The target is small ribosomal subunit protein uS7 from Thermotoga neapolitana: MRRRRAERRQIPPDPVYGDVLVAKLINKVMWDGKKTIAQKIVYGAFDIIKEKMKKDPLEVFRQAVENVKPVLEVRPRRVGGATYQVPIEVQEPRRTSLAIRWIVEAARAKKGRPMKEKLAEEIMAAYNNTGTAIKKKEDTHRMAEANRAFAHYRW

The starting design is a nanobody: QVQLVESGGGLVQAGDSLRVSCAGSGFTFRLYAMGWFRQAPGKEREFVASISIIGRINYADSVRGRFTISRDNAESMMYLQMNSLKPEDTAVYYCAAERGLLFGRVKEEDVDYWGQGTQVTVSS

A model of the two together, with the target as the first chain:
Amino acid sequence: MRRRRAERRQIPPDPVYGDVLVAKLINKVMWDGKKTIAQKIVYGAFDIIKEKMKKDPLEVFRQAVENVKPVLEVRPRRVGGATYQVPIEVQEPRRTSLAIRWIVEAARAKKGRPMKEKLAEEIMAAYNNTGTAIKKKEDTHRMAEANRAFAHYRW
Amino acid sequence: QVQLVESGGGLVQAGDSLRVSCAGSGFTFRLYAMGWFRQAPGKEREFVASISIIGRINYADSVRGRFTISRDNAESMMYLQMNSLKPEDTAVYYCAAERGLLFGRVKEEDVDYWGQGTQVTVSS
Repeated sequence: MRRRRAERRQIPPDPVYGDVLVAKLINKVMWDGKKTIAQKIVYGAFDIIKEKMKKDPLEVFRQAVENVKPVLEVRPRRVGGATYQVPIEVQEPRRTSLAIRWIVEAARAKKGRPMKEKLAEEIMAAYNNTGTAIKKKEDTHRMAEANRAFAHYRW
Repeated sequence: QVQLVESGGGLVQAGDSLRVSCAGSGFTFRLYAMGWFRQAPGKEREFVASISIIGRINYADSVRGRFTISRDNAESMMYLQMNSLKPEDTAVYYCAAERGLLFGRVKEEDVDYWGQGTQVTVSS
């Protein structure tokens, strides 16, 4: 029965900026279903970005996500009893999911400050093509390049 | 079938500009670093310029500041804009593709696919 799949759920846009990408950021920041706290963190981070950069924080965030999106990653592939790290093109929606994940993980790893400040710092760094999330993208690309001899195993 | 087809070569005078193009087909163009090499009569083929998958550009010292490489992944095209041409730039220009290169320049020994070449002649 091909119509037994759950209907595709479009994540509602966030209530302040009306943006789906911001909603995805809020969901990634959220823990234990505590959406109100995640919203305060994200909107607080956006307020910091607006004040420090004097720019629309939504546009800063959108550009930061684009800067962090990877082109390639490696995945293990079993061929003839051996396992290889095979470079594979990353496509949407995974590109967006990875970029947001890396930004949030980078912010969480910072010490000694409220999460809104850490998140703002990471987003601003990514906007300028620097910071920990950008380094994660670069490391992911270096791994793919180091294994480029195995690219012919992708399908 | 993988194909790289160069075009835009010709005869020009020293100081002129020329734009050569490379059309790729039969492979996923955006996943290849692209490069230009050239071979003058009686000389070995030499690197000219390359542009990686992530847009990192490298030039040979002899062309830096005069040549500009670019790519259009949507059209599967690579270009070389050659300004201030000198008689020493006379050569057959070859398009090259190297799978999966992100950070380095295209190396001749690592090229997966070559074009047939287009002649550029710069007269005095």

Numbering runs sequentially along each chain, with no antibody scheme. Nothing here is measured: all structures and effects on binding are predictions.

The nanobody sits mainly on its CDR3 loop. Its L102 and F103 lie against the target helix bearing H141 and E145, both hydrogen-bonding to E145 through their backbones. Its E98 and D110 form salt bridges with target R148, and its R99 rests on target A151. In CDR1, R30 and L31 meet target E89.

What is the predicted verdict on L31G+L102Y+F103L? Highly detrimental. Binder L31 loses the side chain touching target E89, while both residues against target H141 and E145 change shape. No reliable pose emerges, and no single substitution can be blamed.

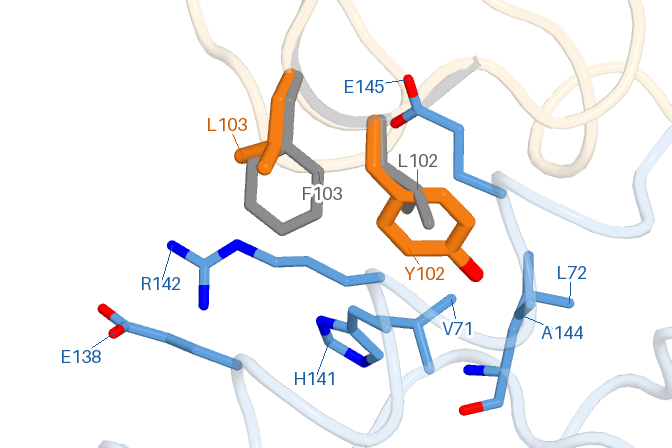
L102Y+F103L is overlaid on the earlier pose, with old side chains gray, new ones orange and target residues, including H141 and E145, blue. Here and below, any dashes link polar atoms that lie close in one sampled model; only those that persist from model to model count as bonds in the text.

What would you expect R99L+F103Y to do to binding? Probably weaken it greatly. The original residues touch target A151 and the H141 helix, but the variant cannot be placed with confidence. The contacts do not explain why this pair fares so poorly here.

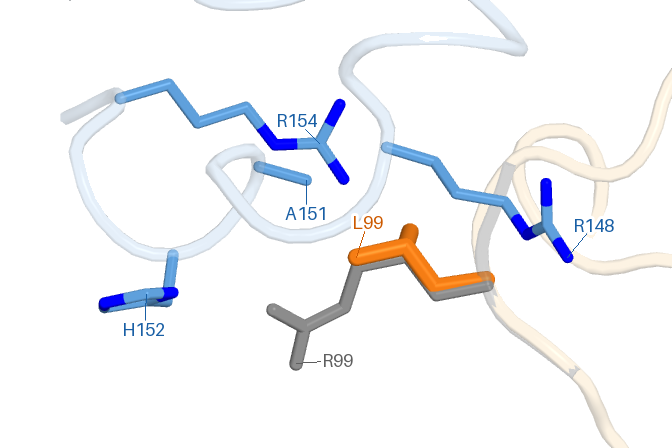
R99L is overlaid on the earlier pose beside target A151 and H152.

Is G100M+L102Y+G104Y predicted to be the better binder? No, far worse. Two glycines with little or no target contact become bulky, and tyrosine replaces the leucine against target L72, H141 and E145. The pose becomes uncertain, perhaps because the loop cannot fit all three.

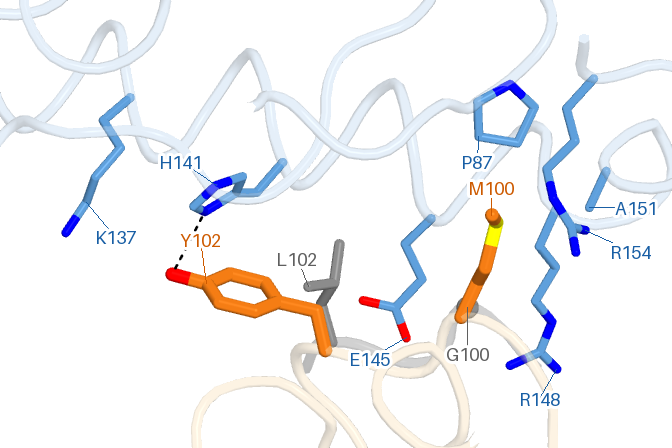
G100M+L102Y is shown with target P87, H141, E145 and R148.

True or false: L31Y+F103N changes predicted binding very little. False; it deteriorates sharply. No dependable pose remains. Asparagine plausibly cannot cover target H141, R142 and E145 as the ring does, though the larger residue beside target E89 may also matter.

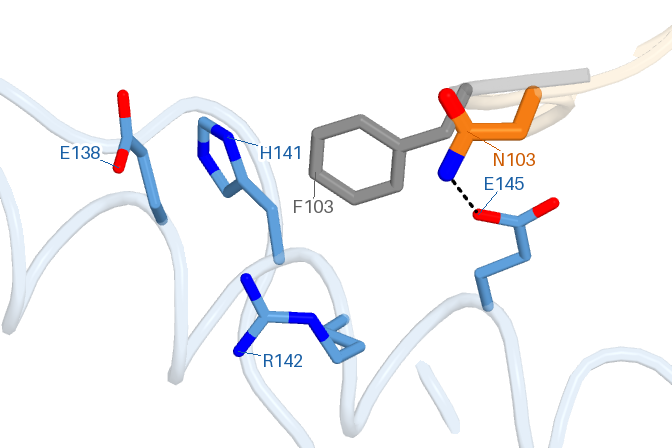
F103N is shown with target H141, R142 and E145.

And the computed verdict on L31I+L101G? Strongly detrimental. Binder L31 leans on target E89, while L101 only grazes target E145 and R148, yet the variant has no settled placement. Glycine may loosen CDR3, or isoleucine's branching may suit CDR1 poorly.

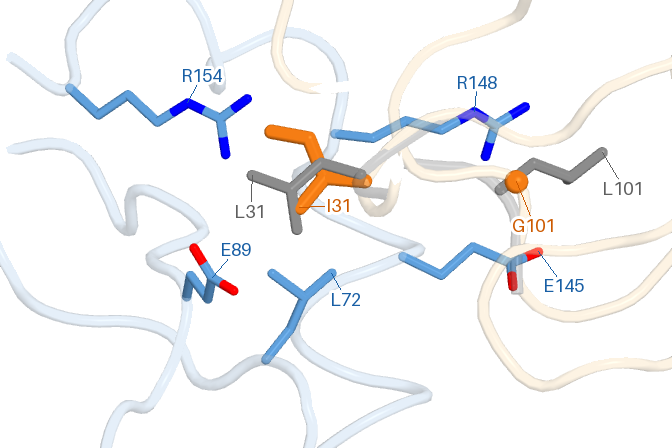
L31I+L101G is overlaid on the earlier pose near target E89, E145 and R148.

How would you expect L102H+F103H to affect binding? Probably weaken it severely. Two hydrophobic side chains against the target's H141 helix become polar, and the pose is no longer clear. Despite its charges, this surface seems to favor nonpolar packing.

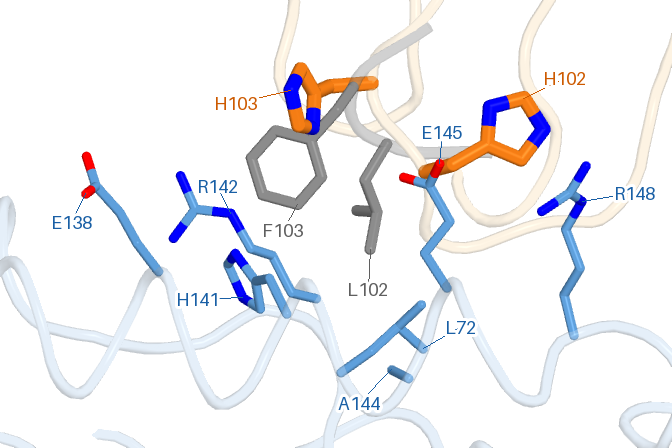
L102H+F103H is overlaid on the earlier pose near target L72, H141 and E145.

Is N58Y+G100F+G104I predicted to bind better than the starting design? Yes, far better, and it becomes the current lead. Where glycine offers almost nothing, F100 reaches target L72, P87, R148 and A151, probably covering a largely hydrophobic patch. I104 adds packing and a backbone hydrogen bond to target E145, while position 58 still makes no lasting contact. Binder I53 and L101 gain target L72 and R148 respectively, although R99 leaves target A151. The credit cannot be divided among the three substitutions.

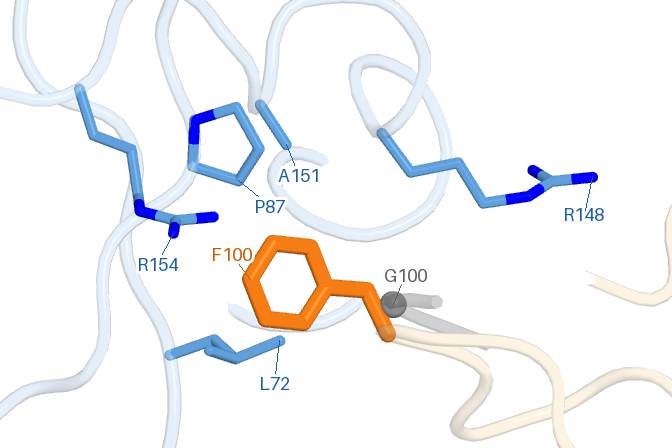
G100F is shown with target L72, P87, R148 and A151.

True or false: compared with the current lead, F103Y+I104L hardly changes predicted binding. False; it improves, and both substitutions are carried forward. Y103 keeps the ring's packing and adds a hydrogen bond to target H141, while L104 holds target E145 as isoleucine does. Binder R99 returns to target A151, and L102 gains packing on target L72. The new bond may help, but it is not tested alone.

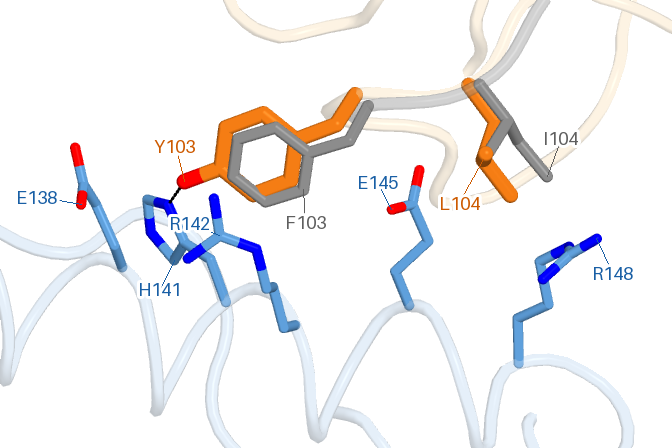
F103Y+I104L is shown with target H141, R142 and E145.

What is the predicted verdict on I57T+L104G? Detrimental. Position 57 has no stable contact either way. G104 gives up both the packing and the backbone bond to target E145, and binder L101 loses target R148, making the glycine the likelier cause.

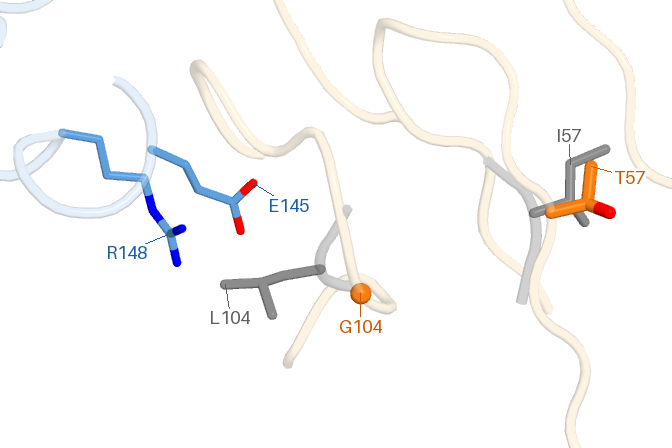
I57T+L104G is shown with target E145 and R148.

What would you expect of R99N+L102R? Probably much weaker binding. Binder R99 touches target A151 and hydrogen-bonds to target H152, while L102 nestles against target L72, H141 and E145. The variant has no trustworthy pose; a long, charged arginine may fit the leucine's site badly, even beside a glutamate.

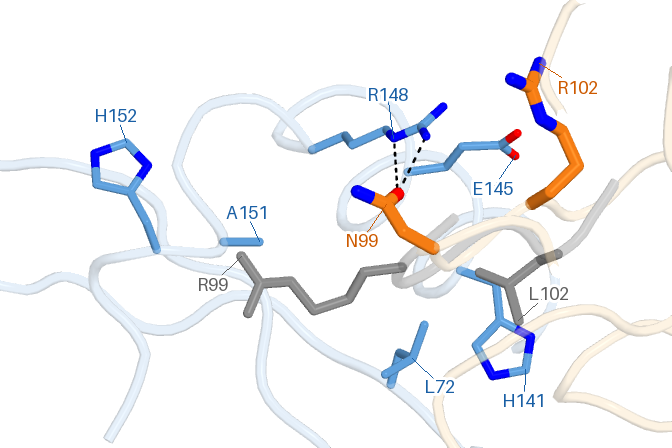
R99N+L102R is shown with target L72, E145, A151 and H152.

Is R99Y+F100E+L104P predicted to be the better binder? No, much worse, and its placement is unresolved. Besides replacing the arginine at target A151, it puts a charge where F100 covers target L72 and P87. Proline also removes the backbone NH that probably bonds to target E145. Any of these could contribute.

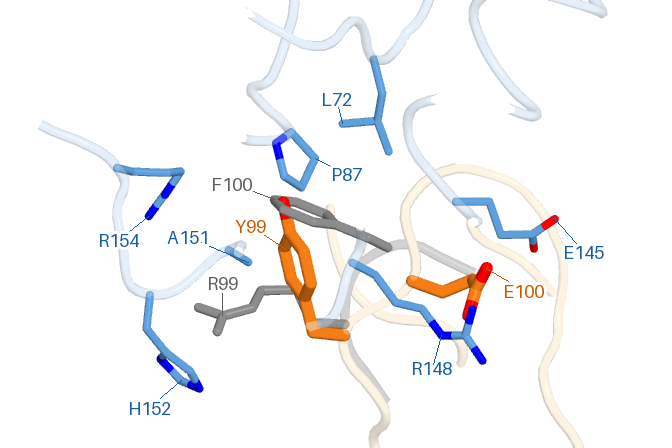
R99Y+F100E is overlaid on the earlier pose near target L72, P87 and A151.

True or false: I53V+L102P leaves predicted binding about the same. False; it deteriorates greatly. P102 still touches target L72, H141 and E145, but the backbone bond to E145 disappears, as expected without an amide hydrogen. The shorter V53 loses target L72 and merely brushes target V71. Both losses plausibly count.

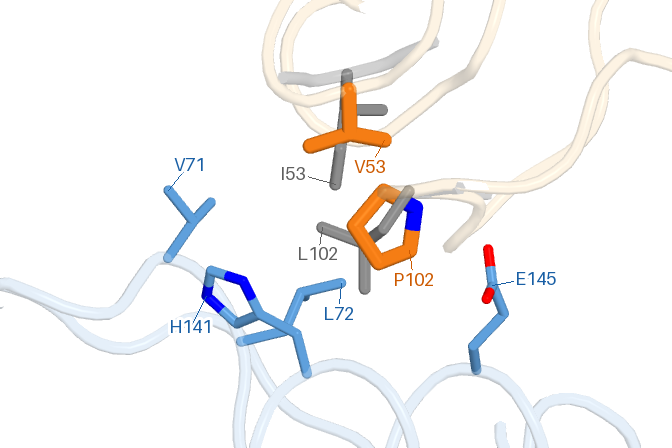
I53V+L102P is shown with target V71, L72, H141 and E145.

The computed verdict on R99V+Y103N+D110P? Very detrimental. The ring against target H141 and R142 goes, as does the side chain reaching target H152, and no convincing pose is found. Binder D110 only skims target R148 in the current lead, but proline there might distort the loop.

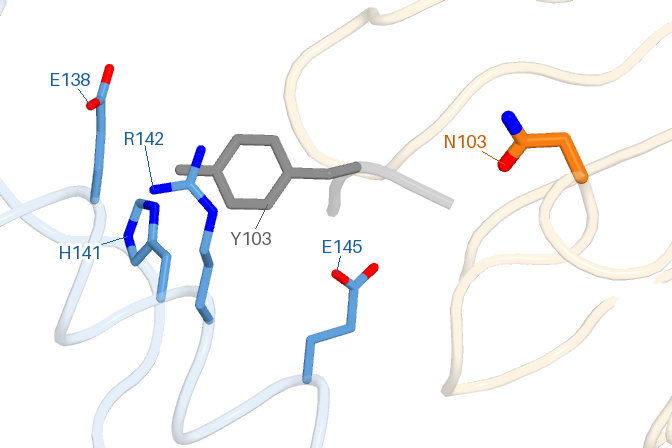
Y103N is overlaid on the earlier pose beside target H141, R142 and E145.

What should L101Q+D110Q do to binding strength? Probably reduce it greatly. Q110 gains a hydrogen bond to target R148, but Q101 loses leucine's packing on that residue. Binder I53 also leaves target L72, and L104 lets go of target E145. This suggests that L101 helps brace the wider interface, though its role is not isolated.

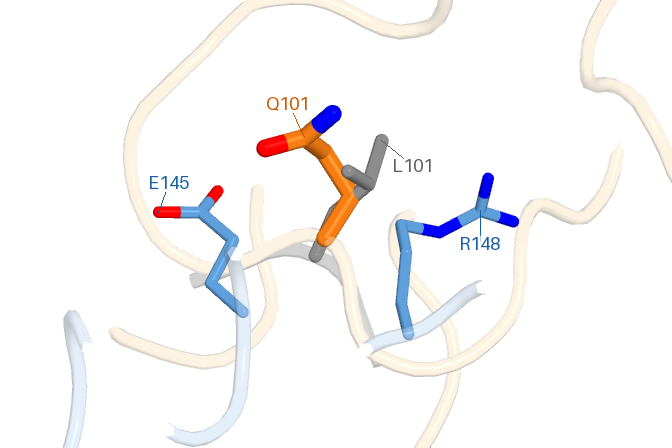
L101Q is shown with target E145 and R148.

Is R99L+F100M predicted to be the better binder? Yes, and it becomes the current lead. L99 keeps target A151 but gives up the bond to target H152. M100 retains target L72 and P87 while leaving A151, and binder I54 gains target V71. Flexible methionine may let CDR2 settle closer. R99L and F103Y, poor together in the starting design, now coexist, so their effect appears to depend on the surrounding residues.

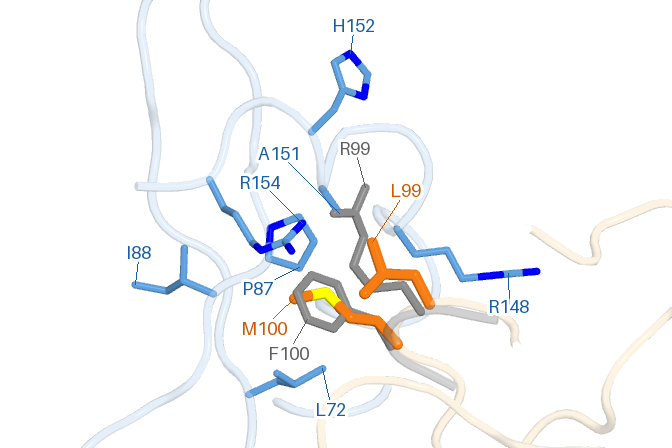
R99L+F100M is shown with target L72, P87, A151 and H152.

True or false: I53L+L99Y+L104M changes predicted binding very little. False; it deteriorates. The new residues keep their respective target partners, L72, A151 and E145, including the backbone bond, so the contacts do not explain the decline.

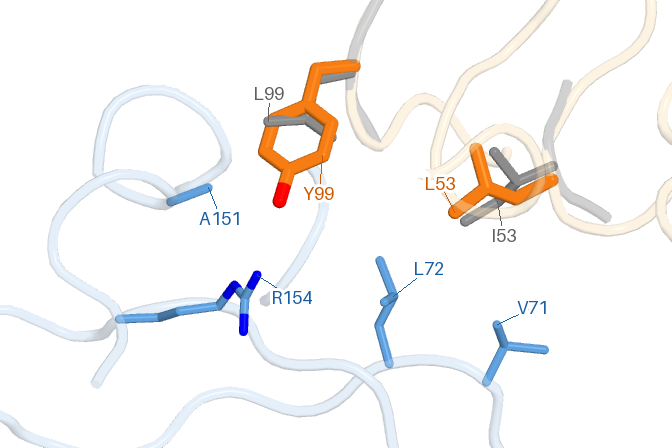
I53L+L99Y is shown with target V71, L72 and A151.

The best design overall, predicted to bind far better than the start and with a confidently modelled interface, carries N58Y+R99L+G100M+F103Y+G104L: QVQLVESGGGLVQAGDSLRVSCAGSGFTFRLYAMGWFRQAPGKEREFVASISIIGRIYYADSVRGRFTISRDNAESMMYLQMNSLKPEDTAVYYCAAELMLLYLRVKEEDVDYWGQGTQVTVSS

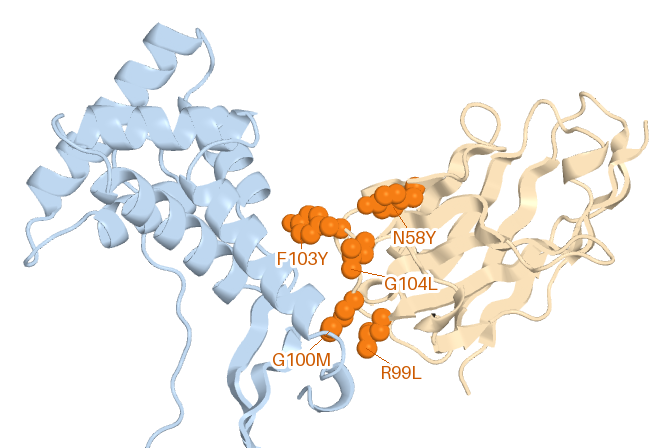
The final complex shows the target in pale blue and the binder in pale orange, with side chains changed from the start as orange spheres.

What does this target want from a binder? The predictions favor a hydrophobic CDR3 whose backbone at positions 102 to 104 can hydrogen-bond to target E145. Along that helix, they favor leucine at 102, an aromatic ring at 103 (tyrosine can also bond to target H141), and leucine or isoleucine at 104. Methionine or phenylalanine at 100 covers target L72 and P87, flanked by L99 on target A151 and L101 on target R148. Binder I53 and I54 extend the packing over target L72 and V71, while R30 and E98 keep salt bridges to target E89 and R148.

The predictions disfavor variants with proline at 102 or 104, glycine at 101 or 104, or strongly polar or charged side chains at 100 to 103. Because every variant combines substitutions, these preferences are inferences, and each may depend on the rest of the loop.